The surface this nanobody covers is a patch of helix, strand and loop on the histidine biosynthesis bifunctional protein HisIE from Candidatus Curtissbacteria, of which the sequence may be one domain. All structures and binding changes here are a computational model's predictions, not observations.

Target: MTERRILLSCADLNFTKFRQLSEDIIPANIFDSQTGHHLIQAFMNKDAVDLTLKTKEVYFWSRKEKSLWRKGETSGNKLIVNRIEVDCDRDSINIYVTATGPACHLGTISCFDVSSQG

Starting nanobody: QVQLQESGGGTVQPGGSLKLSCSAAPENILDFNLVGWFRQAPGQEREFVAGIIILIDSTYYADSVKGRFTISRDNAMNAVYLQMNSVKAEDTAVYYCAAKDPFFSLRNAESYKYWGQGTQVTVSS

Predicted structure:
Amino acid sequence: MTERRILLSCADLNFTKFRQLSEDIIPANIFDSQTGHHLIQAFMNKDAVDLTLKTKEVYFWSRKEKSLWRKGETSGNKLIVNRIEVDCDRDSINIYVTATGPACHLGTISCFDVSSQG
Amino acid sequence: QVQLQESGGGTVQPGGSLKLSCSAAPENILDFNLVGWFRQAPGQEREFVAGIIILIDSTYYADSVKGRFTISRDNAMNAVYLQMNSVKAEDTAVYYCAAKDPFFSLRNAESYKYWGQGTQVTVSS
Repeated sequence: MTERRILLSCADLNFTKFRQLSEDIIPANIFDSQTGHHLIQAFMNKDAVDLTLKTKEVYFWSRKEKSLWRKGETSGNKLIVNRIEVDCDRDSINIYVTATGPACHLGTISCFDVSSQG
Repeated sequence: QVQLQESGGGTVQPGGSLKLSCSAAPENILDFNLVGWFRQAPGQEREFVAGIIILIDSTYYADSVKGRFTISRDNAMNAVYLQMNSVKAEDTAVYYCAAKDPFFSLRNAESYKYWGQGTQVTVSS
């Protein structure tokens, strides 16, 4: 019987994979809990993970803006955390969410959705 | 109408210590997402000194003050402090407490919504 490793604390993660780029971050992949569909990939630093765990709202770290951001802070389309799974190396996570609207800033449900009509 | 108020400013010798305090009314300063300290010397722009993400107690510092200043919170007194140690002449400035709820641009003074009137810190030999 195999189990999924559930993230309980940001202390359980190894943020050092990208330290040589001066970034203590991990990749995070966001999935719809009901459908299992992938919604978005982004990066999180320790503070983003800590905030996500405490608030159950997804936070990311923007390398470009050097800033935290809460998904849906402007649009209202929040990603509400149901659970977070940790990979075997503890340097990547999968976040299963309930989306309150389109997850992508381009208005699609997933950032990997492409309009067939352009 | 949220009002922030700083206290604890004054004159201190180089190498000395001073503790600044910030509170809010009618709200509790600890109900904001971000609280920061900024400072402004004559003829200069307001610059970031230190900040705290209240919910997770995570602290950030300008390089010029790292290792010398400590931002902290006091849940009993509903206050945020700036402990200033090993002060230098270049620390002379008016110190401002600021607060906001959006998480973006923690180090950018223009992103903060609420400000105190400031408290003067003078480092004199």

Numbering is sequential along each chain, not by an antibody scheme, and all substitutions are in the binder. Initially, its CDR2 meets a target helix: L55 and I56 lie against L51 and K54, with I56 also reaching D47 and D50, while S58 and Y60 hydrogen-bond to D47. In CDR3, F103 rests on the target's L51, Y59 and L68, and S105 makes a backbone hydrogen bond with target S67.

Problem: What does F103->E in CDR3 do to the starting design?

Solution: Predicted binding is reduced. Phenylalanine lay against the target's L51, Y59 and L68 and made a backbone hydrogen bond with E73. With glutamate, the model finds no reliable placement for the binder. A charge is probably ill suited to these largely nonpolar neighbors. The starting design stays.

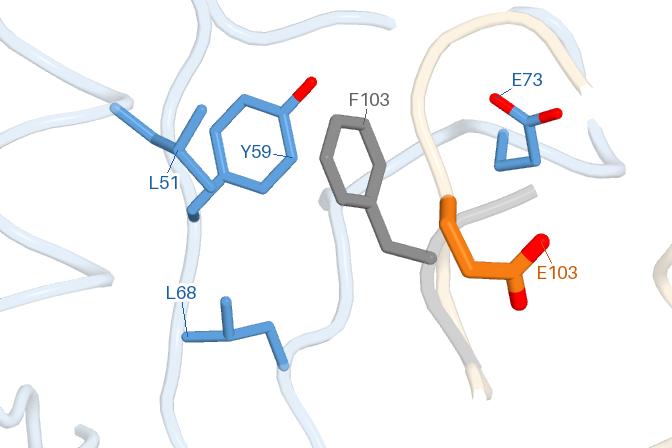
F103->E near target L51, Y59, L68 and E73, with the old side chain gray, the new one orange and target residues blue. Each close-up shows one of several predicted models, with close polar atoms joined by dashes; only those that persist from model to model count as bonds in the text.

Problem: How does F103->Y compare with the start?

Solution: It improves predicted binding and becomes the best design so far. Tyrosine keeps the target's L51 and Y59, gives up L68 and the E73 bond, and reaches T55. The binder's F104 also settles against target R70. The site appears to suit an aromatic ring, with room for a hydroxyl.

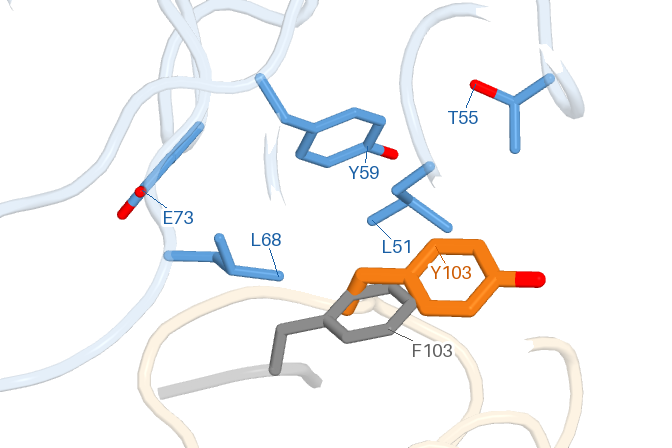
F103->Y with target L51, T55, Y59, L68 and E73.

Problem: What follows from adding I56->V in CDR2?

Solution: Predicted binding is reduced, so isoleucine stays. It touches D47, D50, L51 and K54 on the target helix, whereas valine, one carbon smaller, reaches only D50 and L51. The lost coverage seems to outweigh a new backbone hydrogen bond between binder L106 and target S67.

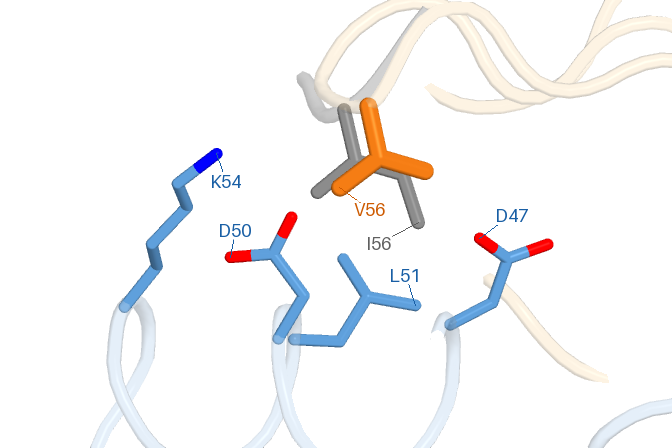
I56->V with target D47, D50, L51 and K54.

Problem: What is the effect of I53->V + L106->N, in CDR2 and CDR3?

Solution: The pair greatly reduces predicted binding and is dropped. I53 lay against target L68, and L106 grazed target S67; the variant has no dependable bound arrangement. Both substitutions remove nonpolar surface, but this step cannot separate their effects.

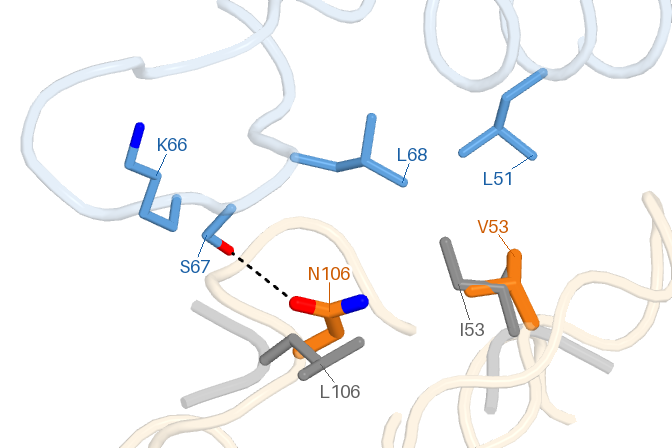
I53->V + L106->N with target L51, K66, S67 and L68.

Problem: How does L106->K fare alone?

Solution: Predicted binding is sharply reduced, and again the binder cannot be placed with confidence. Leucine's faint contact with target S67 hardly explains this. Possibly a positive charge is unwelcome on this strand, near the target's K66. Leucine stays.

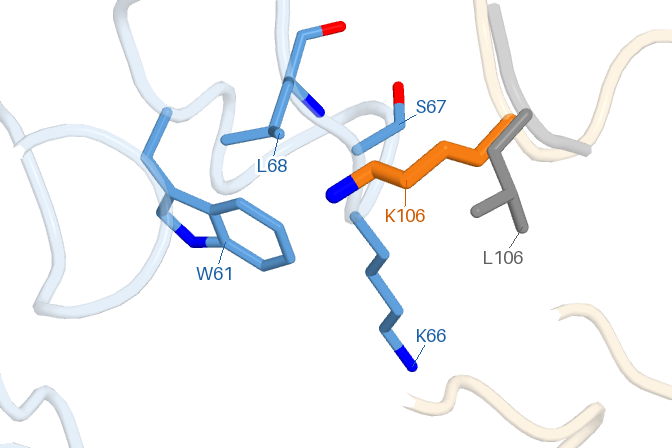
L106->K, laid onto the earlier design's pose, with target W61, K66, S67 and L68.

Problem: What happens with S105->R + N108->R in CDR3?

Solution: Predicted binding is improved, and both are carried forward. S105 only brushed the target, and N108 had no lasting contact. R105 now forms salt bridges with the target's E65 and E73 and a hydrogen bond between its backbone and that of target L68. R108 also pairs with E65, and binder L106 sits more firmly on target S67. Long, positive side chains plausibly complement these acidic loop residues, though neither arginine can be credited alone.

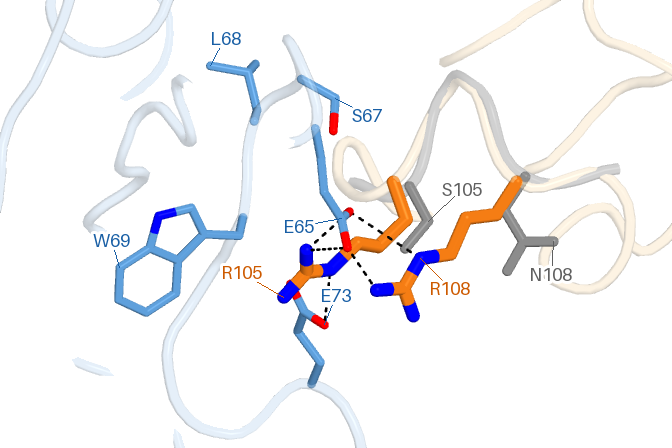
S105->R + N108->R with target E65, S67, L68, W69 and E73.

Problem: Where does N33->K + L106->F, in CDR1 and CDR3, leave the design?

Solution: With improved predicted binding, it becomes the best design so far. Position 33 has no consistent target contact before or after. At 106, leucine rested on target S67, while phenylalanine spreads over W61, S67 and L68 and adds a backbone hydrogen bond to S67. The broader nonpolar contact is the likelier cause, although the two substitutions are not tested apart.

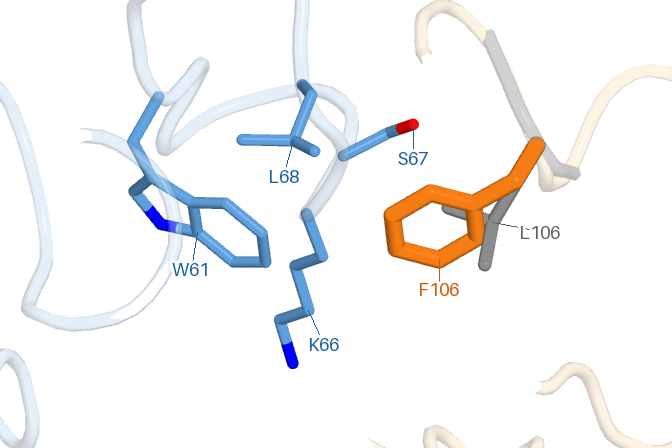
L106->F with target W61, K66, S67 and L68.

Problem: What comes of L55->I + R105->I, in CDR2 and CDR3?

Solution: Predicted binding is reduced, and neither is kept. I55 adds target L51 to the existing K54 contact. I105 touches the target's E65, S67 and W69 but lacks both salt bridges and the L68 backbone bond. Binder F104 leaves target W69 and R70, and a backbone bond to target S67 passes from F106 to R107. Lost charge pairing is a plausible cause, but the effect of I55 is unresolved.

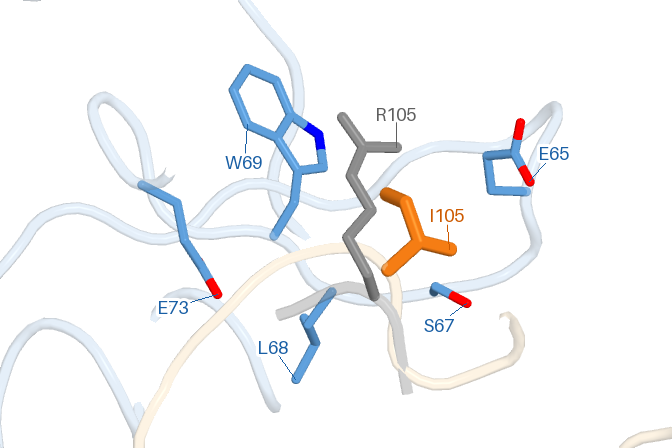
R105->I with target E65, S67, L68, W69 and E73.

Problem: What does R105->F + R107->N do in CDR3?

Solution: It reduces predicted binding by a large margin, so both arginines stay. F105 keeps the backbone bond with target L68, makes another with S67 and lies against W69 and E73, but cannot form salt bridges. N107 hydrogen-bonds to the backbone of target E65 and K66, yet no longer lies along K66 as arginine did. Binder F106 also loses target L68. Backbone bonds apparently cannot make up for the two long, charged side chains.

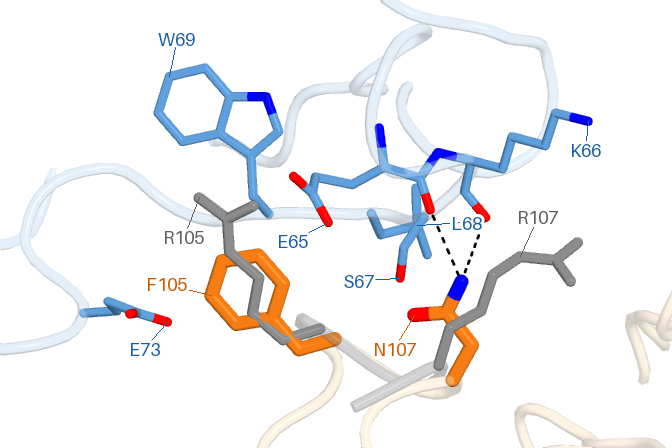
R105->F + R107->N with target E65, K66, S67, L68, W69 and E73.

Problem: How does S58->H + F106->S, in CDR2 and CDR3, compare?

Solution: Predicted binding is much reduced, and the pair is discarded. H58 retains the hydrogen bond to target D47 and also leans on it. S106 merely skims target K66 and S67, where the ring covered W61, S67 and L68. Despite some new packing elsewhere, binder Y60 loses target D47 and W61, and the binder's framework D63 loses its salt bridge to target K66. Either substitution could contribute.

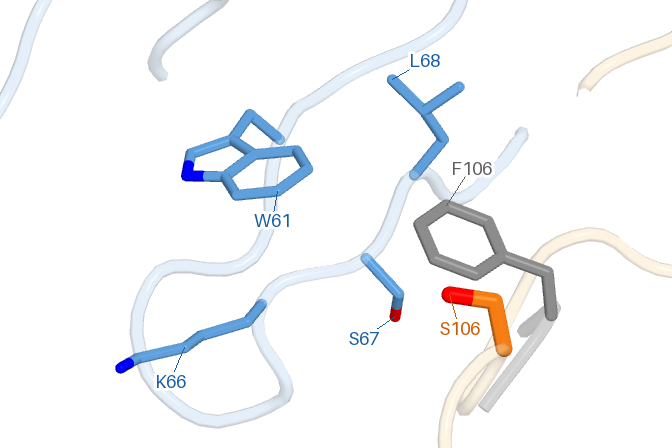
F106->S with target W61, K66, S67 and L68.

Problem: What is the result of F106->K?

Solution: A large reduction in predicted binding leaves phenylalanine in place. Lysine makes only glancing contact with target W61, K66 and S67. Binder L55 gains target L51, but the same Y60 and D63 contacts vanish as in the previous step, now with S58 unchanged. This suggests that the ring at 106 helps seat neighboring parts of the binder.

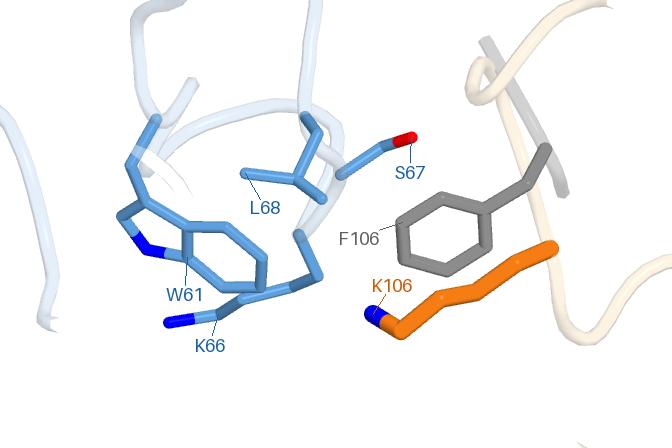
F106->K with target W61, K66, S67 and L68.

Problem: How does the design respond to R107->W in CDR3?

Solution: Its predicted binding is reduced, so R107 stays. Arginine lies along target K66 and hydrogen-bonds to its backbone, while tryptophan scarcely reaches E65, K66 or S67. Some contacts form elsewhere, but binder Y60, D63 and F104 lose target W61, K66 and R70, respectively. A flexible hydrogen-bond donor seems to fit here better than a rigid ring.

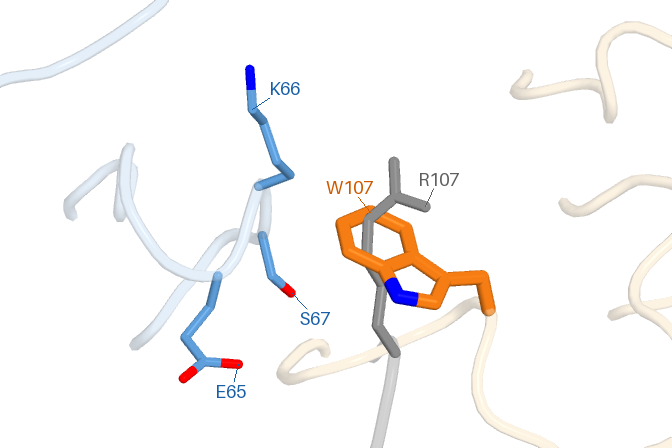
R107->W with target E65, K66 and S67.

Problem: What changes with P102->E in CDR3?

Solution: Predicted binding is improved, making this the best design so far. Proline had no persistent target contact, whereas glutamate forms a salt bridge with target R70. The gain probably comes from giving this positive loop residue an opposite charge.

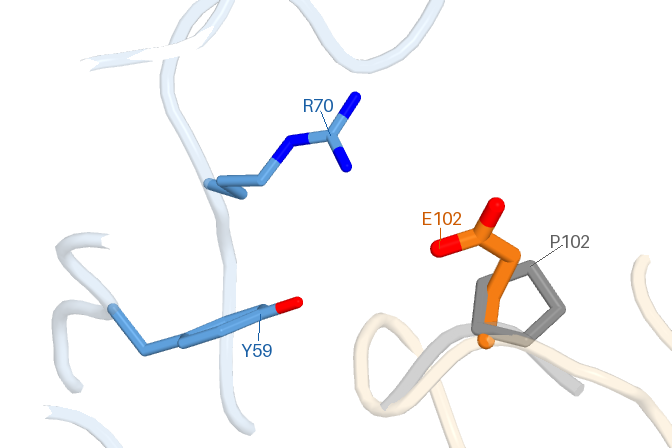
P102->E with target Y59 and R70.

Problem: What does F104->R in CDR3 bring?

Solution: Predicted binding is strongly reduced, and F104 is retained. The ring lay against target W69, R70 and E73. Arginine keeps W69 and gains a salt bridge with E73, but puts a positive charge beside R70. Binder E102 loses its bridge to R70, and binder R105 loses W69. Repulsion and the disturbed neighbors likely cost more than the new bridge provides.

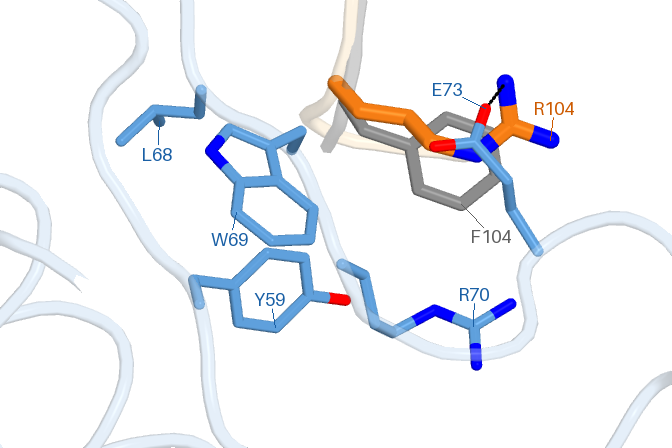
F104->R with target Y59, L68, W69, R70 and E73.

Problem: What is the outcome of Y60->F in CDR2?

Solution: The substitution reduces predicted binding and is not kept. The ring still rests on target W61, but without the hydroxyl its hydrogen bond to target D47 is gone. Binder R105 also loses target W69. The hydroxyl therefore appears useful.

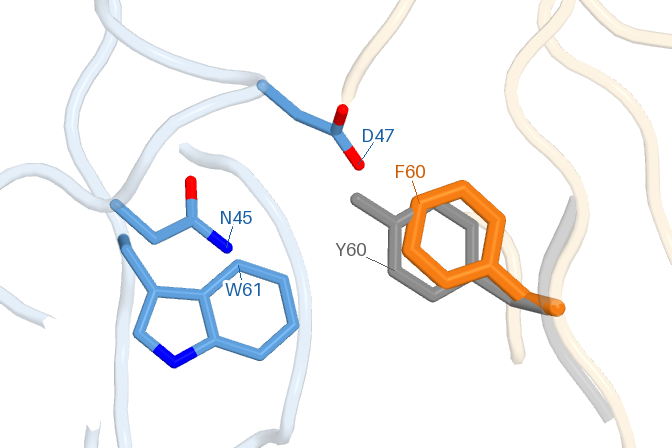
Y60->F with target N45, D47 and W61.

The best design overall carries N33->K + P102->E + F103->Y + S105->R + L106->F + N108->R. Its interface is modelled with confidence, and its predicted binding is greatly improved over the start.

Final nanobody: QVQLQESGGGTVQPGGSLKLSCSAAPENILDFKLVGWFRQAPGQEREFVAGIIILIDSTYYADSVKGRFTISRDNAMNAVYLQMNSVKAEDTAVYYCAAKDEYFRFRRAESYKYWGQGTQVTVSS

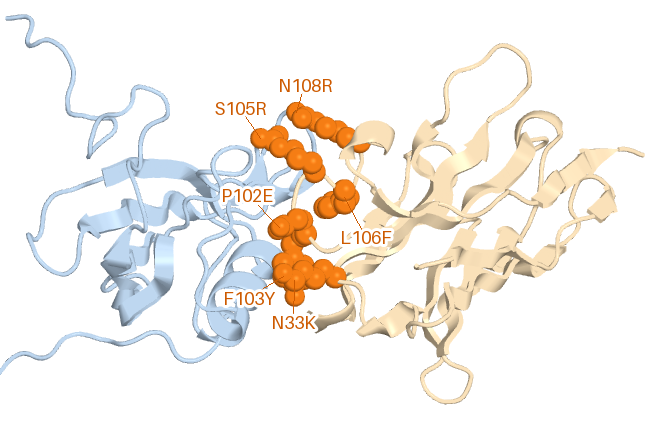
The final complex, with the target pale blue, the binder pale orange and side chains that differ from the start as orange spheres.

The predictions favor a CDR3 that mixes aromatic rings with well-placed charges. The rings are tyrosine at 103 against target L51, T55 and Y59, phenylalanine at 104 against W69, R70 and E73, and phenylalanine at 106 against W61 and S67. Glutamate at 102 pairs with target R70, arginines at 105 and 108 meet the acidic E65 and E73 loops, and arginine at 107 holds the backbone of target K66. Outside CDR3, the favored design keeps isoleucine at 56 on the target helix, hydroxyls at 58 and 60 for target D47, and framework D63 opposite target K66. The predictions argue against trading the rings for charged side chains, especially a positive one beside target R70 or K66. They also disfavor trimming I56 or Y60, putting a bulky ring at 107, and designs that give up the salt bridges at 105.